Student: The target is the small ribosomal subunit protein eS6 from Thermococcus kodakarensis, and the binder is a nanobody.

The target sequence is: MATFKLVISNPKNGVAKQVEISGPEADKLIGRRIGEEIPASELGLNLSEIFGEEIPADAKLKITGGTDKDGFPMRPDVHGPRRVKILLSRGPGFRPRERGERRKKTVHGNTISPNIVQVNMKIVF

The starting nanobody is: QLQLVESGGGLVQAGGSMRLSCAASRNIIDDIVGWHRQAPGKQRELVAKIVQDYKLYADSVKGRFTISRDNTKNTVYLQMNSLKVEDTAVYYCAADDYPSGKTYWGQGTQVTVSS

Folding the sequences together gives this model.
């Protein structure tokens, strides 16, 4: 059974909360992609309780990213549930020293796999 | 392009077993593959899927259905045991094509469970 740390942001006020889910509710995220929306109730989440404010019970969560167990980030533009090495000209943590320099960097595809440990999400009202 | 062809459906008595097959037109080891079903008047629902080697099942079929893959034959199977009348549906094979991210569907195969 899967376990994920969810980092959920409320776009109306910029507040973010972290919750951990595991078991059958967490398994529902495996195979979902960045950009997909899933009802918070399908994950067993009460967003009003988590945030301490009124949030509609039918609110959805949009997957915006994630990180795997070795720290590799999910990329929205790389399909699939596995790690790949891609050529990057720039990006987080890469500052080219010469014009045109590129490096192969390991990333995780846009699809949640069992190797993901953190899933970033935002509330969709 | 990815083509999926289901087979193995038919009529079966409740309590019986049936195995569905889904032949793919190419190697599918890197794809997300699975089975969905649609009963008359109902929405299509996920039955089972494989993400890499991780197998997932709908709650309604856990312990009765087993999904598997034979990569040498580019084939995905659904073994259905202890069948119930409510399992009656058209069963569709689906695959998310790794390079494109596009979902491809088979034509579907009818499974009818009689009491």
């Amino acid at each position: 059974m899967a376990t994920f740390k969810l980092v959920i942001s409320n776009p109306k006020n910029g507040v973010a909360k972290q919750v951990e889910i595991s078991g059958p509710e967490a398994d529902k995220l495996i195979g979902r992609r960045i950009g997909e929306e899933i009802p918070a109730s399908e994950l067993g989440l009460n967003l009003s309780e988590i945030f301490g404010e009124e949030i509609p019970a039918d609110a959805k969560l949009k997957i915006t990213g994630g990180t795997d167990k070795d720290g590799f980030p999910m990329r929205p533009d790389v399909h699939g549930p596995r790690r790949v090495k891609i050529l990057l000209s720039r990006g987080p943590g890469f500052r080219p020293r010469e014009r045109g320099e590129r490096r192969k960097k390991t990333v995780h595809g846009n699809t949640i796999s069992p190797n993901i440990v953190q899933v970033n999400m935002k509330i969709v009202f | 392009q990815l083509q999926l062809v289901e087979s193995g459906g038919g009529l079966v008595q409740a309590g019986g077993s049936m195995r569905l097959s889904c032949a793919a037109s190419r190697n599918i080891i890197d794809d997300i593959v699975g089975w969905h079903r649609q009963a008359p008047g109902k929405q299509r629902e996920l039955v089972a899927k494989i993400v890499q080697d991780y197998k997932l099942y709908a709650d309604s079929v856990k312990g009765r259905f087993t999904i598997s893959r034979d990569n040498t034959k580019n084939t995905v199977y659904l073994q259905m045991n202890s069948l119930k009348v409510e399992d009656t549906a058209v069963y569709y094979c689906a695959a998310d094509d790794y390079p494109s991210g596009k979902t491809y569907w088979g034509q579907g195969t009818q499974v009818t469970v009689s009491s």

Which site are we looking at?

Tutor: It is made mostly of loops, around target Ile30 to Arg33, His79 to Arg82 and Asn110 to Asn115, plus the N-terminus and helical Asp27. Numbering is sequential along each chain, with no antibody scheme. All structures and binding effects here are computed predictions, and none is a measurement.

Student: Can the nanobody mutations D30N, I32V and L56V be regarded as beneficial for engaging the target?

Tutor: Yes, the predicted benefit is large. The starting design has no reliable placement, whereas now CDR1 sets Asn30 against target Arg82 and Val32 against target Gly31, and Val56 in CDR2 rests on target Asp27 and Ile30. The smaller valines may allow a closer approach, though the three effects can't be separated. This mutant becomes the running best.

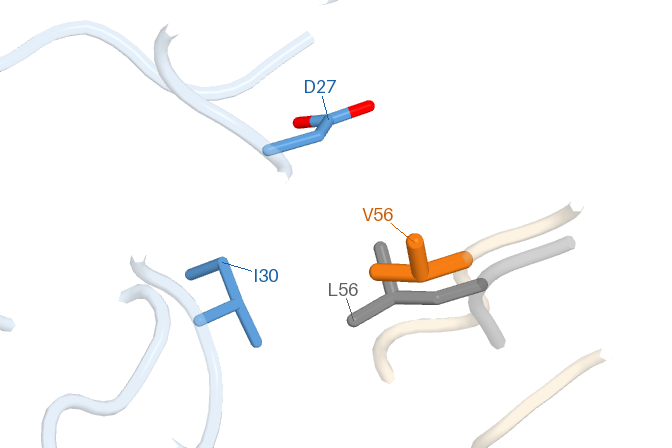
L56V beside target Asp27 and Ile30, with the old side chain gray, the new one orange and target residues blue. The close-ups each come from a single predicted structure, whose polar contacts are dashed; the description keeps to bonds found in a majority of the models.

Student: If V51W and Y98E were adopted, would they be worth keeping?

Tutor: No, predicted binding declines sharply. In the running best, Val51 in CDR2 lies against target Ile30 and Pro81, while Tyr98 in CDR3 covers target His79, Gly80 and Arg82, hydrogen bonding to the arginine. The mutant has no dependable pose. Tryptophan may be too bulky, or glutamate a poor substitute for the ring.

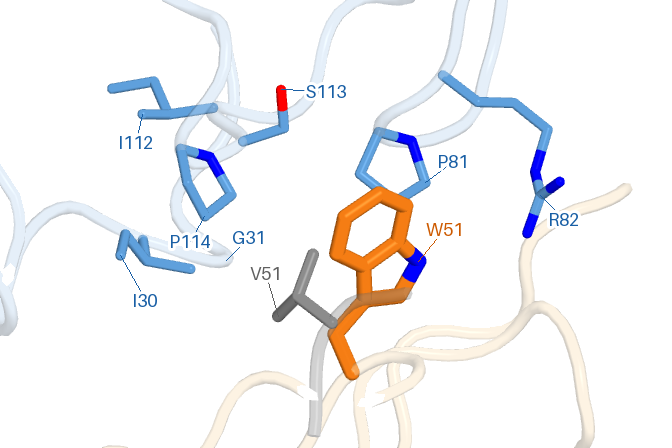
V51W among target Ile30, Pro81 and their neighbours.

Student: Up, down or flat: binding after K49M, Y98Q and S100Q?

Tutor: Far down, by prediction. No clear pose remains. Methionine cannot make the hydrogen bond from Lys49 in CDR2 to the backbone of target Ile30, and the binder again loses its Tyr98 ring. Ser100 only grazes target His79, so I suspect the other two changes more.

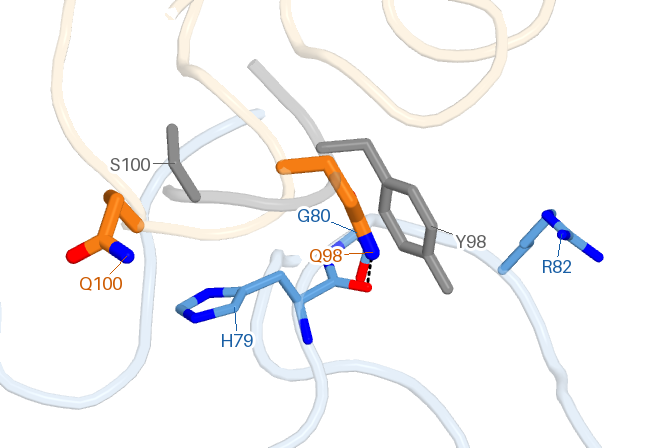
Y98Q and S100Q near target His79, Gly80 and Arg82.

Student: Suppose someone swapped in V32H and G101Y. Would that be an upgrade?

Tutor: No, the prediction is more of a wash. The pose is different, with His32 against target Gly31 and Arg32. In CDR3, position 101 trades a backbone hydrogen bond to target Arg33 for one to target Lys28, and the tyrosine meets target Arg32, Ile38 and Pro39 and hydrogen bonds to Glu36. New contacts need not mean a better interface, and the running best stays.

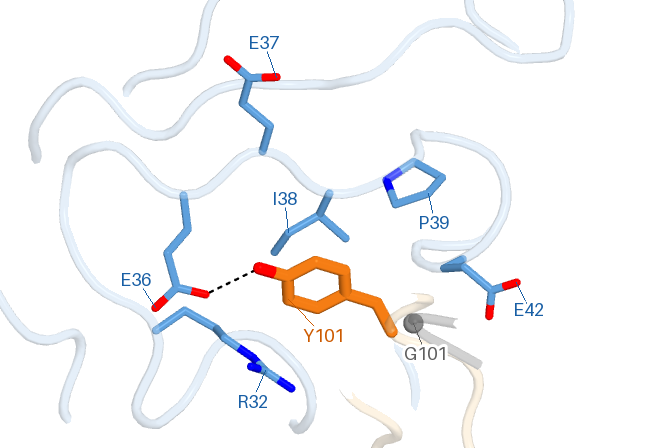
G101Y near target Arg32, Glu36, Ile38 and Pro39, with the old binder laid onto the new pose.

Student: Is Q52W with V56M an upgrade over the running best?

Tutor: No, it's a large predicted downgrade. Gln52 in CDR2 skims target Pro81, Arg82 and Ser113 to Asn115, and Val56 sits on target Asp27 and Ile30. With both enlarged, the nanobody finds no convincing placement, perhaps for lack of room.

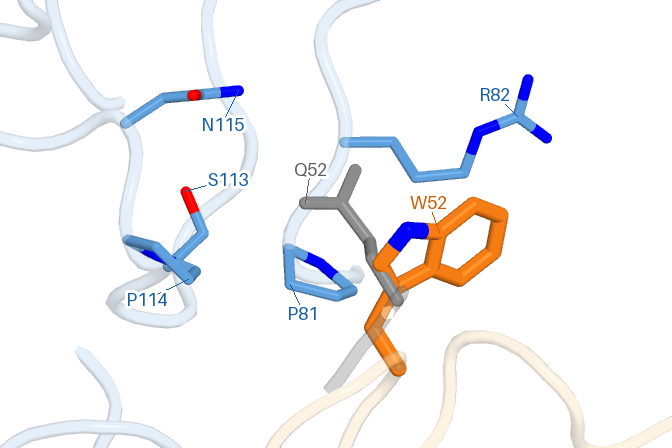
Q52W beside target Pro81, Arg82 and Ser113 to Asn115.

Student: Can Q52L with P99R be regarded as beneficial?

Tutor: Yes, strongly so in the predictions. Leu52 settles onto target Pro81 and Arg82, which glutamine only brushes. Position 99 in CDR3 hardly reaches target His79 either way, and Tyr98 leaves target Gly80. Nonpolar packing on proline is a plausible gain, but P99R might also matter by freeing the loop's backbone. Both mutations are carried forward.

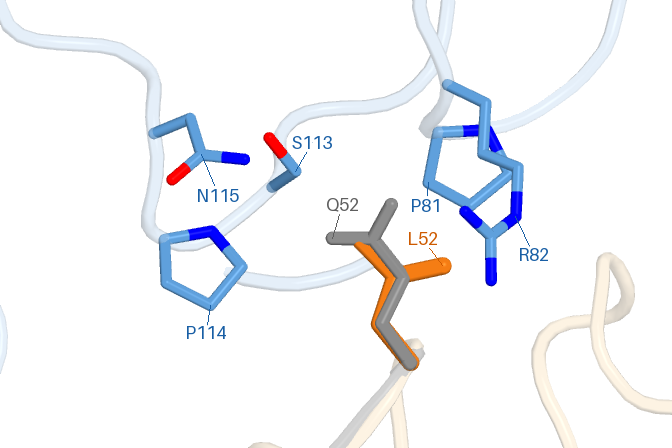
Q52L with target Pro81, Arg82 and Ser113 to Asn115.

Student: If I29Y and D96Y were adopted, would they be worth keeping?

Tutor: Yes, predicted binding improves. Asp96 in CDR3 just grazes target Gly31, whereas Tyr96 lies against target Arg33 and His79 and hydrogen bonds to His79 and Asn110. A ring with a hydroxyl seems suited to that polar patch. In CDR1, position 29 goes from brushing target Arg82 to no lasting contact.

Meanwhile, target Arg82 gains packing from binder Tyr98 but loses binder Leu52 and a hydrogen bond from binder Asn30. The Gly101 backbone also lets go of target Arg33. Both mutations join the running best.

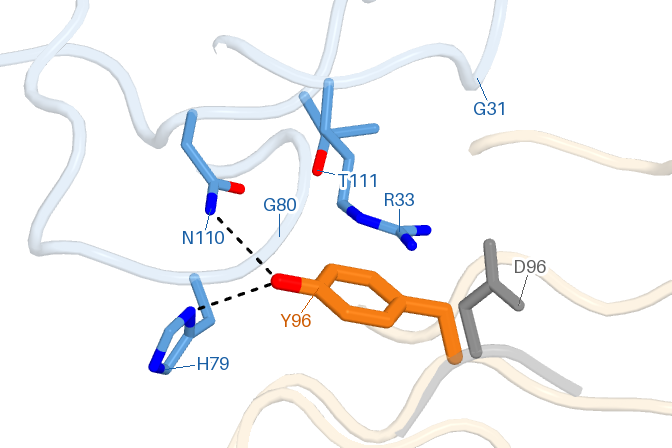
D96Y among target Arg33, His79 and Asn110.

Student: Up, down or flat after L52I and Y96E?

Tutor: Predicted binding is down steeply. Ile52 still rests on target Pro81. Glu96 forms a salt bridge with target Arg33, but gives up the bonds to target His79 and Asn110 and sits near the like charge of target Glu36. Those costs may outweigh the bridge, even though binder Tyr54 gains packing on target Ala2 and Gly101 regains its backbone bond.

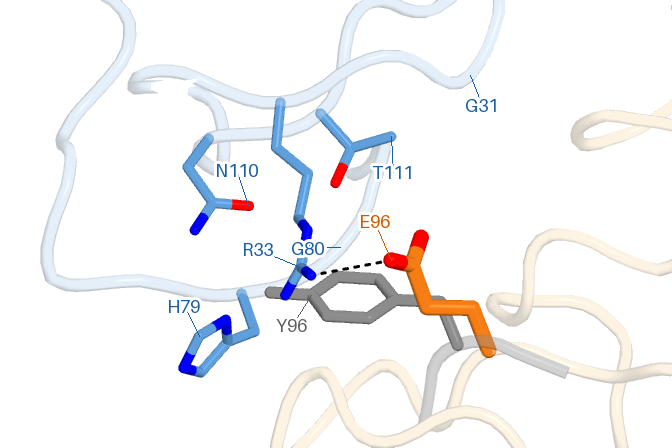
Y96E near target Arg33, His79 and Asn110.

Student: Suppose someone swapped in V56L and Y96R. Would that be an upgrade?

Tutor: No, a major predicted downgrade. Leu56 keeps valine's partners. Arg96 pairs with target Glu36 and hydrogen bonds to the backbone of target Gly31, but lies against positive target Arg33. With both charges on this patch, either sign may meet repulsion. Binder Gly101 recovers its bond, but Val32, Tyr54 and Tyr98 lose their packing on target Gly31, Met1 and Arg82, respectively.

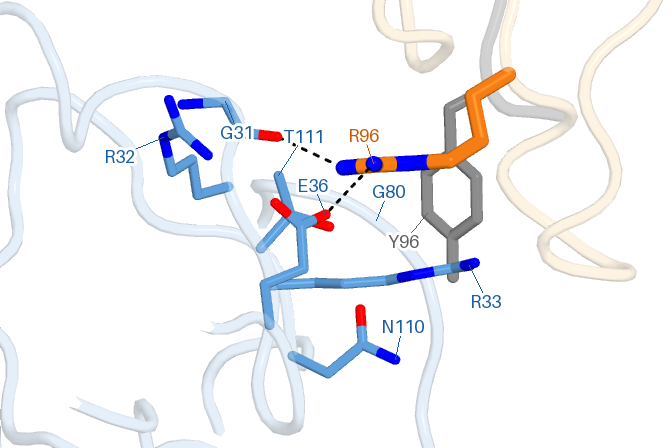
Y96R with target Gly31, Arg33 and Glu36.

Student: Is N30D with Y96D an upgrade over the running best?

Tutor: No, it's predicted to be a downgrade. Asp30 stays on target Arg82 and adds a salt bridge, and Gly101 bonds to target Arg33 again, but Asp96 scarcely reaches target Gly31 and Arg33. The gains apparently don't cover the loss of the tyrosine's contacts.

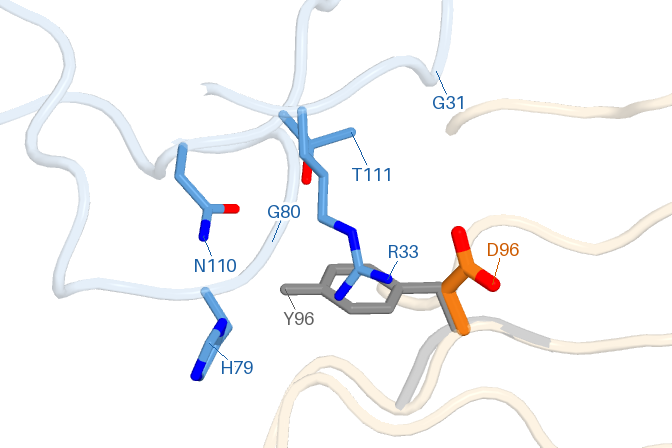
Y96D beside target Gly31, Arg33, His79 and Asn110.

Student: Can L52Q with Y96D be regarded as beneficial?

Tutor: No, it is inconsequential for predicted binding. Gln52 keeps the packing on target Pro81 and adds a hydrogen bond to its backbone. Asp96 now forms a salt bridge with target Arg33, which the Gly101 backbone also engages. These bonds may offset the missing ring. The running best stays, but Leu52 and Tyr96 are evidently replaceable as a pair.

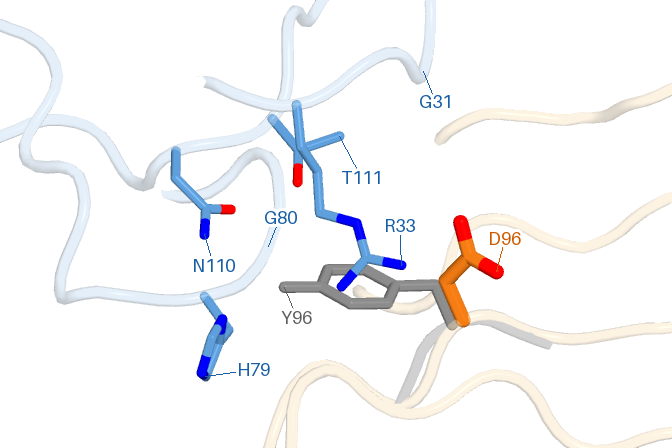
Y96D with target Arg33, His79 and Asn110.

Student: If V32L and V51M were adopted, would they be worth keeping?

Tutor: No, modelled binding declines greatly. Leu32 only skims target Ile30 and Gly31, while Met51 extends its reach to target Gly31 and Ser113, and the pose shifts. Lys49 switches its bond from the backbone of target Ile30 to that of Asp27, and Tyr54 stops packing on that aspartate. Binder Tyr29 and Leu52 replace Asn30 at target Arg82. The longer side chains may push the nanobody out of its seat.

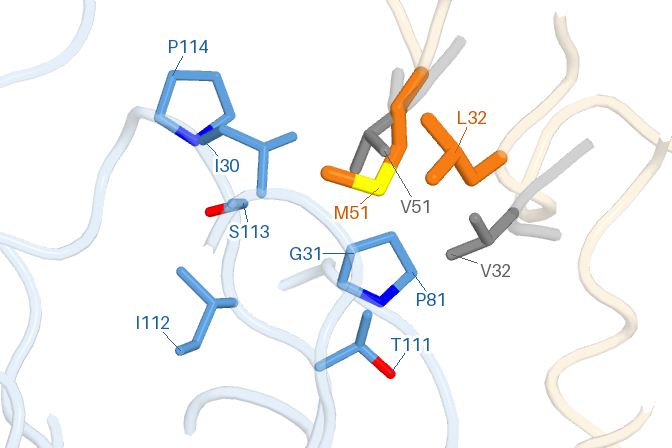
V51M and V32L near target Ile30, Gly31, Pro81 and Ser113.

Student: Up, down or flat after N30T, K49Y and G101N?

Tutor: Expected binding is far down. The mutant has no trustworthy pose. It replaces Asn30, which rests on target Arg82, Lys49, which bonds to the backbone of target Ile30, and Gly101, which brushes target His79. The contacts can't tell us which change matters most.

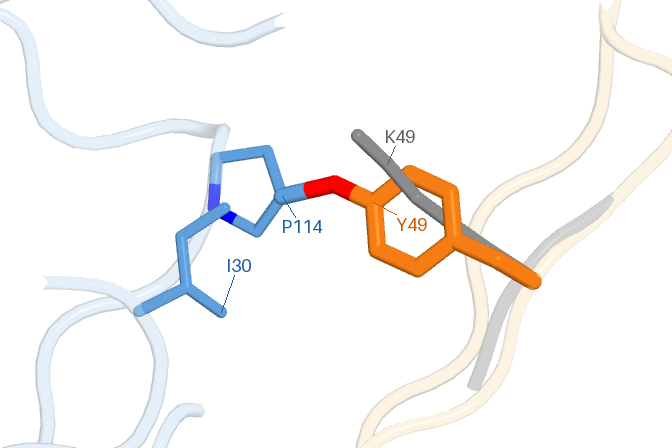
K49Y near target Ile30 and Pro114, with the old binder laid onto the new pose.

Student: Suppose someone swapped in Y54W, Y98S and R99N. An upgrade?

Tutor: No, a large downgrade is predicted. Tyr54 in CDR2 nestles among target Met1, Asp27, Ile30 and Pro114, hydrogen bonding to Asp27 and the Ala2 backbone. Trp54 keeps much of the packing but neither bond, and Val56 also loses target Asp27. Ser98 gives up the packing on target Arg82, while position 99 stays peripheral. Losing either tyrosine could be responsible.

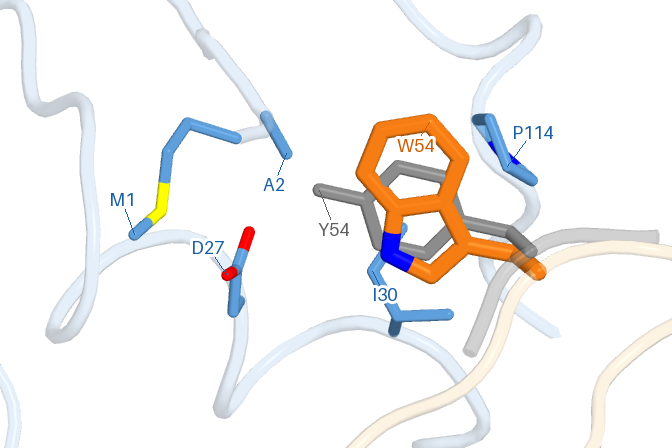
Y54W among target Met1, Ala2, Asp27, Ile30 and Pro114.

Student: Is the mutant with L52E, Y96D and S100T an upgrade over the running best?

Tutor: No, it's a severe predicted downgrade. Asp96 trades the tyrosine's hydrogen bonds for a salt bridge to target Arg33, and Thr100 and Gly101 make backbone bonds to target His79 and Arg33. Glu52, however, loses the packing on target Pro81. Since Asp96 is tolerated alongside Gln52, I suspect the glutamate, though Thr100 may contribute.

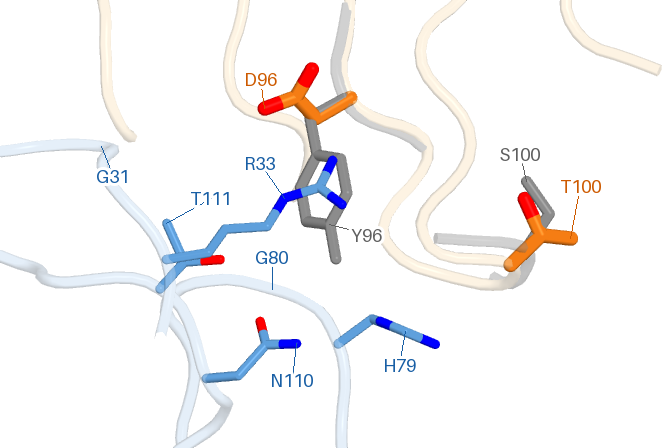
Y96D and S100T near target Arg33, His79 and Asn110.

Student: Can Y96T with S100T be regarded as beneficial?

Tutor: No, it is predicted to be highly detrimental. Thr96 only grazes target Arg33, and Val32 comes off target Gly31. The same backbone bonds appear at binder positions 100 and 101, but threonine at 96 offers neither tyrosine's reach nor aspartate's charge, which may explain the drop.

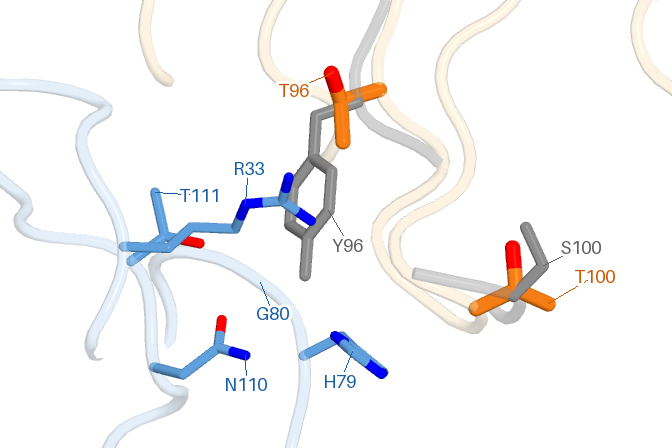
Y96T and S100T beside target Arg33, His79 and Asn110.

Student: If V32E, V56R and S100N were adopted, would they be worth keeping?

Tutor: No, predicted binding falls a long way. No credible pose survives. Ser100 has little contact to lose, but the valines sit against target Gly31, Asp27 and Ile30, where long, charged side chains probably fit poorly.

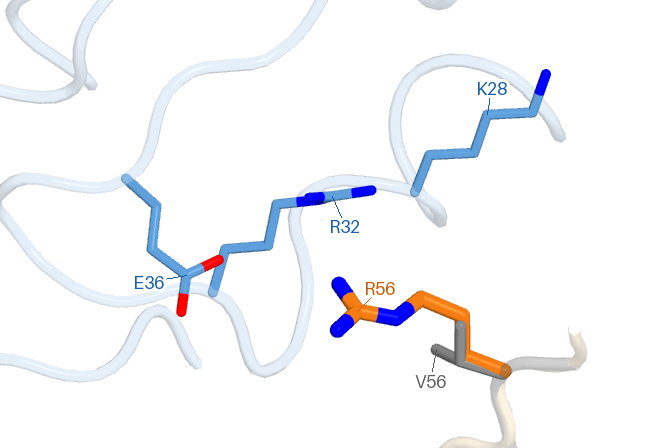
V56R near target Lys28, Arg32 and Glu36, with the old binder laid onto the new pose.

Student: Which design is best overall?

Tutor: The one carrying I29Y, D30N, I32V, Q52L, L56V, D96Y and P99R. It has a confidently modelled interface and is predicted to bind far better than the start.

Its sequence is: QLQLVESGGGLVQAGGSMRLSCAASRNIYNDVVGWHRQAPGKQRELVAKIVLDYKVYADSVKGRFTISRDNTKNTVYLQMNSLKVEDTAVYYCAAYDYRSGKTYWGQGTQVTVSS

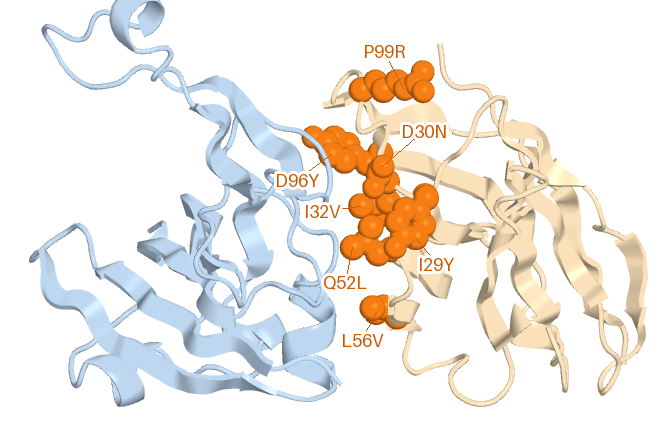
The final complex, with the target pale blue, the binder pale orange and side chains that differ from the start as orange spheres.

Student: So what does this target want from a binder?

Tutor: The predictions favor compact nonpolar side chains over target Ile30, Gly31 and Pro81, supplied by binder Val32, Val51 and Val56, with Leu52 also on the proline. Around them, they favor Lys49 bonding to the backbone of target Ile30, Tyr54 bonding to target Ala2 and Asp27, and Asn30 and Tyr98 against target Arg82. Binder Tyr96 suits target Arg33, His79 and Asn110, although Asp96 paired with Gln52 does about as well.

They disfavor most mutants that enlarge or charge the valines, and those that replace Lys49, Tyr54 or Tyr98 or put a long charged residue at 96, near target Arg33 and Glu36. Every mutant combines mutations, so these preferences for single positions remain inferences.